Redesigning an antibody against a GntR-type domain

The target is a bacterial HTH gntR-type domain-containing protein: MIQIEHNSPVPIYEQLILEIERMIKSGALKENDSLPSIRQLAAQLDVAINTVARAYQELERRGVIISNGRKGTFVKHTRTTESNMRDFKEMIIELIKQGLDKKEIEQTFNNSINQIFN

The starting antibody Fv, numbered sequentially along its heavy (H:) and light (L:) chains, is: VH: EVQLQQSGPGLVKPSQTLSLTCAISGDSISKSYYIWNWIRQSPSRGLEWLGRTSVGIFGVNDYAVSVKSRITINPDTSKNQFSLQLNSVTPEDTAVYYCARMNMDDYDDDDTFGIDVWGQGTMVTVSS VL: QAVVTQPASVSGSPGQSITISCTGTSSDDSYMDFVSWYQQHPGKAPKLIIYEVSKRPSGISYRFSGSKSGNTASLTISGLQAEDEANYYCSSGPSGKSFGGGTKVTVL

The predicted pose of the binder on its target:
């Protein structure tokens, strides 16, 4: 359940940003989950339309949510360290299947990193 | 057809707790696009919003400042009902109490957005 | 939070049009984009007749219309009839929890 304090020194739009980010971190909101419309959330929280719109605009700017117009607003699919680690592991397994050993894989990775950053 | 049926005692003594229940038929309390309200009415204060509850991850439960130290509103999803408890009542709490549904369904452009269903009202008198 | 004010009473003769005002107390109040109007006959619960300034729920007569200019919303009842004699309340804000004091409409 979302909590907004009207008498807080923290602006309401910032409280809303923090609450949505907290719900995503906790897993209460998952990637690709639908958020309420701006109008629905304004009614639920008894806040001005522009307050919710500002919070949603900032969350979208931060890459946390994505707006699809009339189709709604969704939690954006975000790369996590765990997701990146899984992708690296899958890539390494594929190189092993191609016949590379540990040393060859390490050399390939280092060469690739040096080319990209240099 | 959606109906809100209220129940509870009409006479409460000062310092006691007022308890009312609103039963919902024809729809579900658990739908995320509904908010469930308690509103009271007296000649001296007119219509006065008391508080609301909603079910779901974006749900809220909040109360009017004037009563928030004494009020509790609870949903009961298993019974499709929601309740009002107002503690430590005084004669100033004498009023007709209404439960009411706020509809936020945003699916169609012509869906009602507002407090569209009201219970029949319960006259509550606070007197010795 | 927005507070709204209404006149205490308005009267009109059968067949006339009357208008009830609902004014926000701040100079710039986007909460007035969510004005609802309720009709209440004696002994009955309020009934929603207008929402979001100008929209009518299903079953509400076209004689009821709503509009807004600045921070003042208006309910107009055209073709006034005896059964229109009732109290009328506005509310403001997206949650609909800020009620005006009510306007008694008398049909002369």

Every structure and binding outcome here is computed, not measured.

1. The first replacement is H:D106L. H:Asp106 forms a salt bridge with the target's Arg39, hydrogen-bonds to its Ser37 and rests against its Gln40 (target residues carry no prefix). The binder's predicted grip is loosened. Leucine finds no steady partner, and although H:Asp111 takes up contacts with Ser37 and Arg39, this polar patch probably misses the charge at H:106. The starting design remains the template, the best design so far.

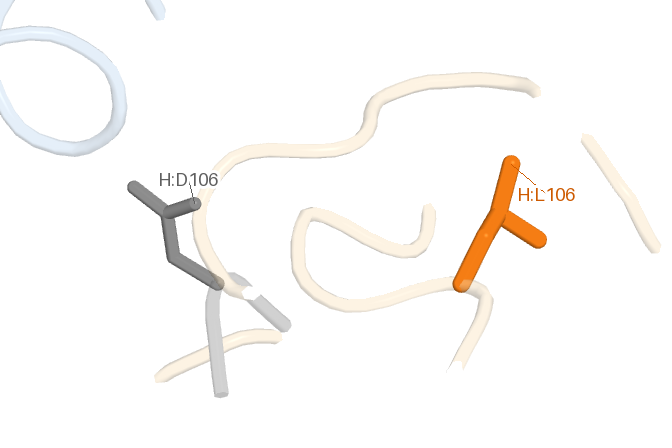
H:D106L, with the old binder laid onto the new pose, old side chains gray and new ones orange; target residues, blue in the close-ups, are too distant to appear here. These views use one predicted model apiece and draw its polar contacts as dashes; the text follows the consensus of the predictions, so the two can differ.

2. Next is H:R52I/H:V60M. H:Arg52 hydrogen-bonds to the backbone of Ala43 and Gln44, and H:Val60 leans on Gln44. When the pair enters the template, modelled binding is weakened. Methionine reaches Gln44 and Leu45, but isoleucine only grazes Gln44. Losing arginine's hydrogen bonds is a plausible cause, though the two effects cannot be separated.

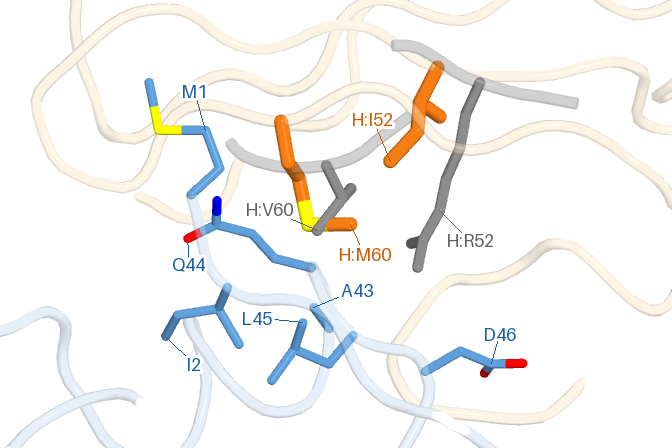
H:R52I/H:V60M near target Ala43, Gln44 and Leu45.

3. In H:F113N/L:S95D, the outgoing H:Phe113 lies against Arg39 and Ala43, and L:Ser95 hydrogen-bonds to Asp46. In silico, this looks like a major downgrade. The variant cannot be placed reliably on the target. Removing an aromatic surface could be responsible, as could putting a negative charge beside Asp46.

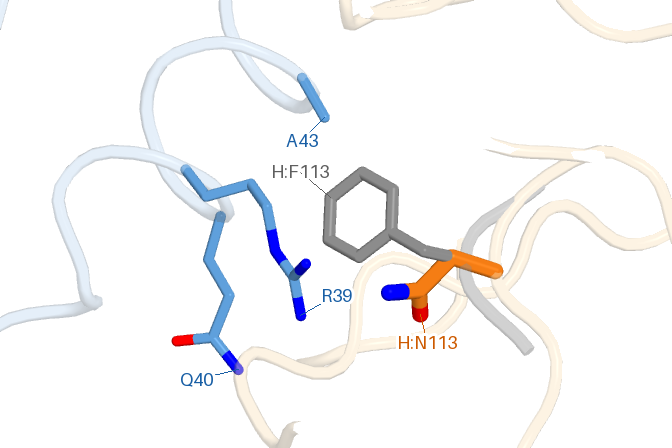
H:F113N, laid onto the earlier design's pose, with target Arg39, Gln40 and Ala43.

4. H:G59Y replaces a CDR-H2 glycine that just brushes Met1 and Ile2. It leaves the predicted hold tighter. Tyrosine settles against Met1, and the backbone of H:Tyr107 gains a hydrogen bond to Arg70. The added packing may help, or the loop may benefit from losing a flexible glycine. This becomes the template.

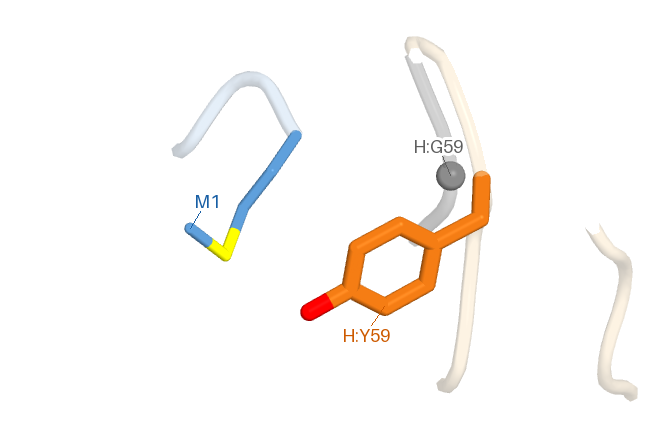
H:G59Y beside target Met1.

5. H:Y33D/L:S95R changes a tyrosine at the fringe of Gln40 and the serine bonded to Asp46. By the model's reckoning, this is a much weaker binder than the template. No trustworthy pose emerges. Arginine might seem a natural partner for Asp46, but it may be too large here, or H:Tyr33 may help support its own loop.

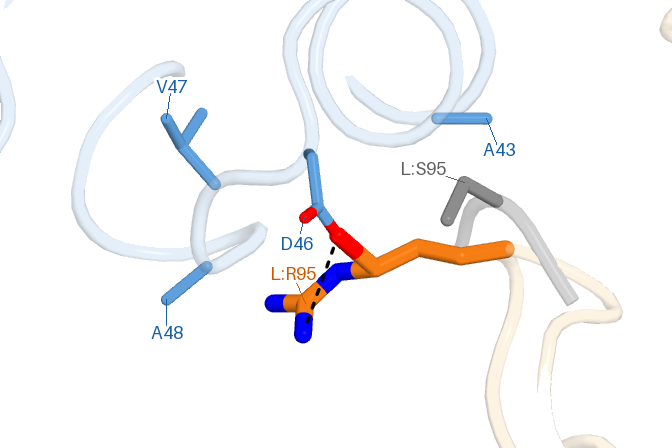
L:S95R near target Ala43, Asp46, Val47 and Ala48.

6. H:D105F/L:S95T alters the same serine, plus an aspartate that skims Gln40. One would expect this variant to bind far more weakly. Threonine touches Ala43 and Asp46 but loses the hydrogen bond, while phenylalanine hardly engages Arg39 or Gln40. A need for serine's small hydroxyl-bearing side chain would fit all the L:95 variants, though each carries another replacement.

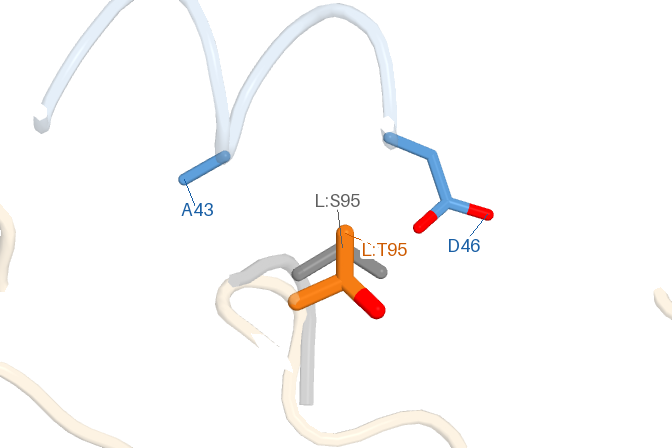
L:S95T beside target Ala43 and Asp46.

7. The binder is altered by H:I57M/H:F113Y. H:Ile57 makes a backbone-to-backbone hydrogen bond with Met1, and H:Phe113 covers Arg39 and Ala43. Its computed grip is thereby loosened. Methionine keeps that bond and adds Leu29, and tyrosine keeps the packing and bonds to the Arg39 backbone. Elsewhere, the links from H:Tyr107 to Arg70 and L:Pro94 to Ala43 disappear, but the contacts offer no clear explanation.

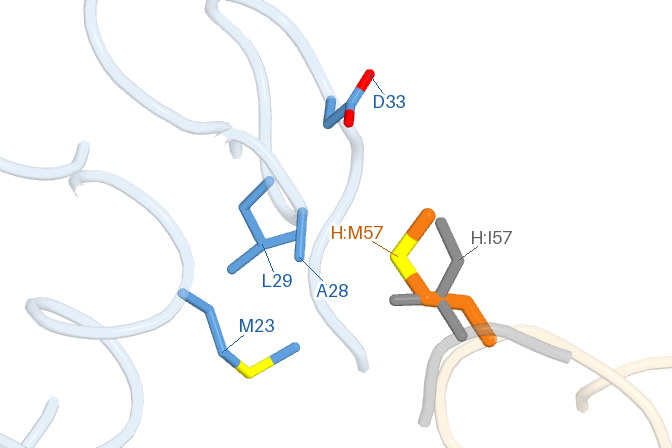
H:I57M near target Met23, Ala28, Leu29 and Asp33.

8. H:I35L/L:K97R is a conservative pair: H:Ile35 rests on Gln44, and L:Lys97 forms a salt bridge with Asp46. With both introduced, predicted binding is greatly weakened. The new residues keep those contacts, yet H:Asp106 loses its bridge to Arg39, H:Phe58 leaves Met23 and H:Val60 leaves Gln44. A change in side-chain shape may be shifting the wider fit.

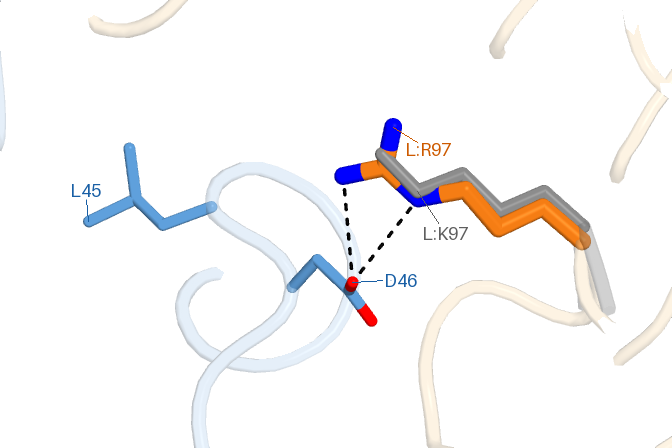
L:K97R beside target Leu45 and Asp46.

9. H:M104H/L:K97D revisits that lysine along with H:Met104, which lies across Gln40, Ala43 and Gln44 and bonds to Gln40 through its backbone. Checked computationally, it looks like a steep step down. The model finds no convincing binding arrangement. Aspartate would presumably repel Asp46, and a rigid, polar histidine may fit poorly where methionine bends.

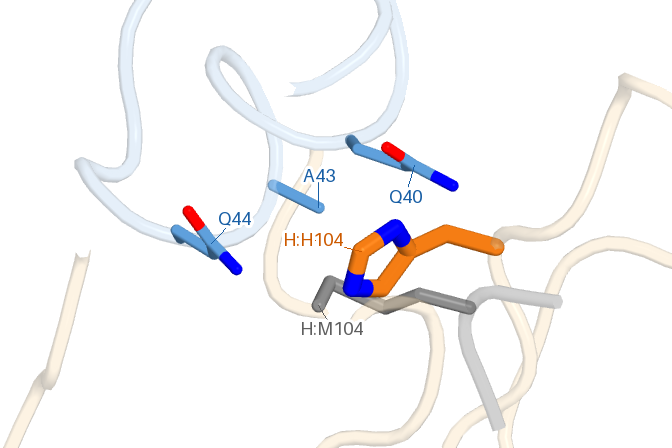
H:M104H with target Gln40, Ala43 and Gln44.

10. H:F58L/L:S30V swaps a phenylalanine nestled among Ile2, Met23, Leu29, Leu35 and Pro36, and a serine marginally near Ala48. The modelled hold ends up far looser than the template's. The pose becomes uncertain. Leucine probably underfills this hydrophobic patch, although valine could share the blame.

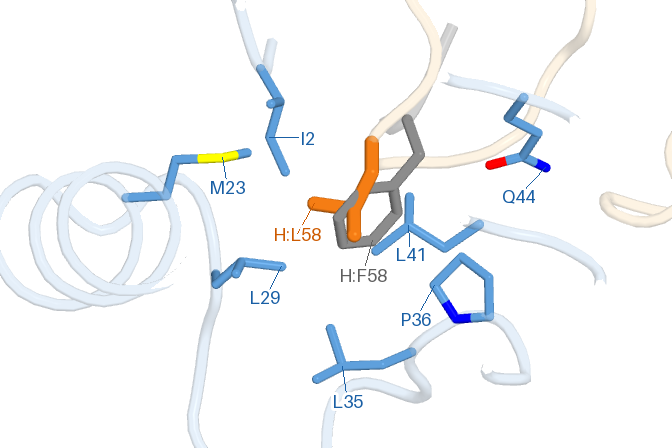
H:F58L among target Ile2, Met23, Leu29, Leu35 and Pro36.

11. H:Y33H/H:Y59S exchanges the tyrosine that skirts Gln40 and the one resting on Met1. The model rates this about as good a binder as the template, which stays in place. Histidine remains peripheral, serine scarcely reaches Met1, and the bond from H:Tyr107 to Arg70 goes. Unless the replacements offset each other, round 4 may owe more to removing glycine than to adding a ring.

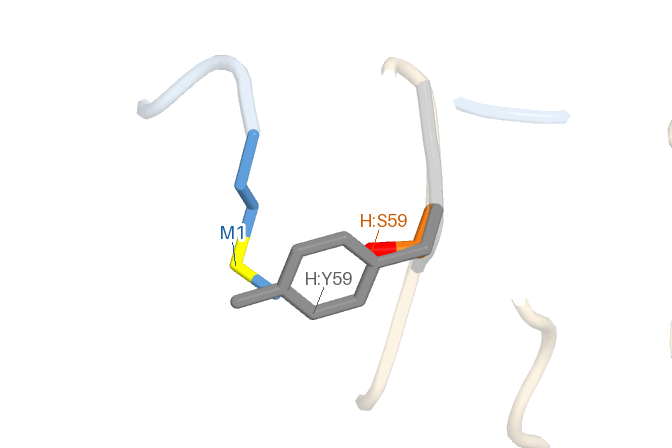
H:Y59S beside target Met1.

12. H:D106F returns to the aspartate that engages Ser37, Arg39 and Gln40. One would expect it to bind much more weakly than the template. It yields no dependable pose. As with leucine, a hydrophobic side chain cannot supply the salt bridge or hydrogen bond, and the bulkier ring may also crowd the site.

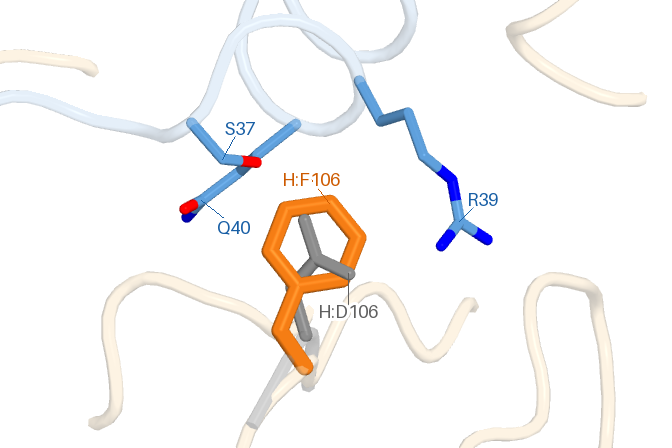
H:D106F with target Ser37, Arg39 and Gln40.

13. H:V60P replaces the valine lying against Gln44. The predicted grip loosens sharply. Proline contacts Met1 instead, H:Arg52 loses its bond to the Ala43 backbone, and H:Phe58 pulls away from Ile2 and Leu35. Proline's constrained backbone probably reshapes CDR-H2, disturbing its neighbors.

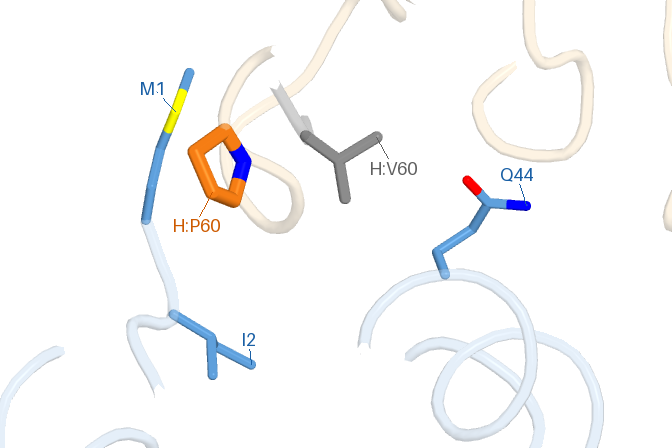
H:V60P near target Met1, Ile2 and Gln44.

14. In H:M102F/L:F34Y, the methionine only just reaches Ala43, while the phenylalanine sits against Arg39 and Ile49. Introducing the pair improves predicted binding. H:Phe102 now presses on Ala43, as H:Met104 and L:Pro94 withdraw from it, and L:Tyr34 hydrogen-bonds to the Ile49 backbone. Better coverage of the small alanine, the added hydroxyl, or both may explain it. This is the new template.

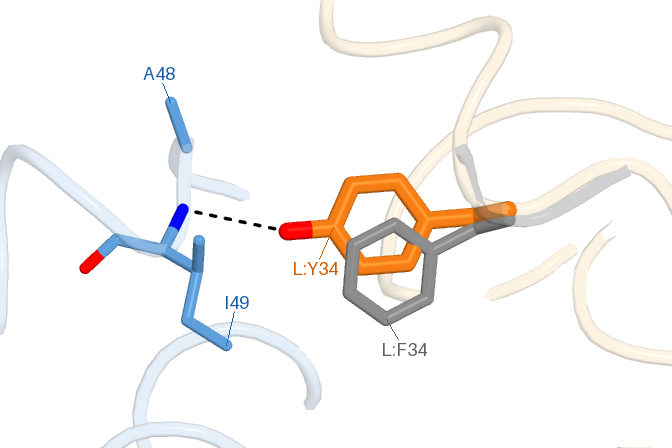
L:F34Y, with the old binder laid onto the new pose, near target Ala48 and Ile49.

15. H:D111S/L:P94I changes an aspartate in faint contact with Arg39 and a proline resting on Ala42 and Asp46. In silico, it looks like an upgrade. Serine hydrogen-bonds to Arg39, and isoleucine spans Arg39, Ala42, Ala43 and Ile49. H:Tyr107 gains bonds to the backbone of Leu35 and Ser37, while L:Tyr31 and L:Tyr34 lose theirs to Asp46 and Ile49. Fuller packing and the new bonds probably outweigh those losses, though neither replacement can be credited alone. Both are kept.

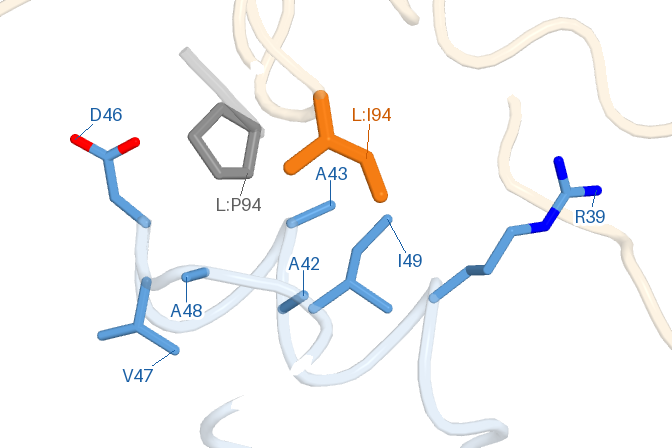
L:P94I with target Arg39, Ala42, Ala43 and Ile49.

The best design combines H:G59Y/H:M102F/H:D111S/L:F34Y/L:P94I. It is predicted to bind far better than the start, with a confidently modelled interface: VH: EVQLQQSGPGLVKPSQTLSLTCAISGDSISKSYYIWNWIRQSPSRGLEWLGRTSVGIFYVNDYAVSVKSRITINPDTSKNQFSLQLNSVTPEDTAVYYCARFNMDDYDDDSTFGIDVWGQGTMVTVSS VL: QAVVTQPASVSGSPGQSITISCTGTSSDDSYMDYVSWYQQHPGKAPKLIIYEVSKRPSGISYRFSGSKSGNTASLTISGLQAEDEANYYCSSGISGKSFGGGTKVTVL

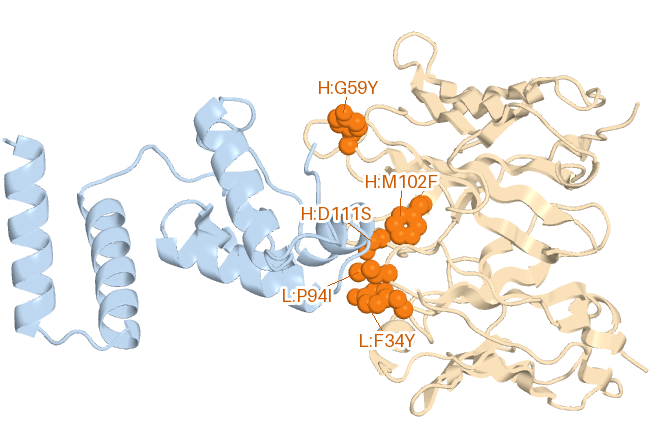
The final complex, with the target pale blue, the binder pale orange and side chains that differ from the start as orange spheres.

So what does this target want? The predictions favor polar partners around Arg39: aspartate at H:106, glutamate at L:52, and hydroxyls at H:111 and L:34, the last bonding to Arg39 in the final model. Asp46 is best served by serine at L:95 and lysine at L:97, and the backbone of Ala43 and Gln44 by arginine at H:52.

They also favor close hydrophobic fits: phenylalanine at H:58 for the patch around Met23 and Leu29, and H:Phe102, H:Met104, H:Phe113 and L:Ile94 over the helix from Arg39 to Gln44. Positions H:33 and H:59 appear to allow some variety.

The clearest things to avoid are hydrophobic residues at H:106 and proline at H:60. Evidence from paired replacements also argues against acids facing Asp46, and against assuming that a conservative swap is harmless.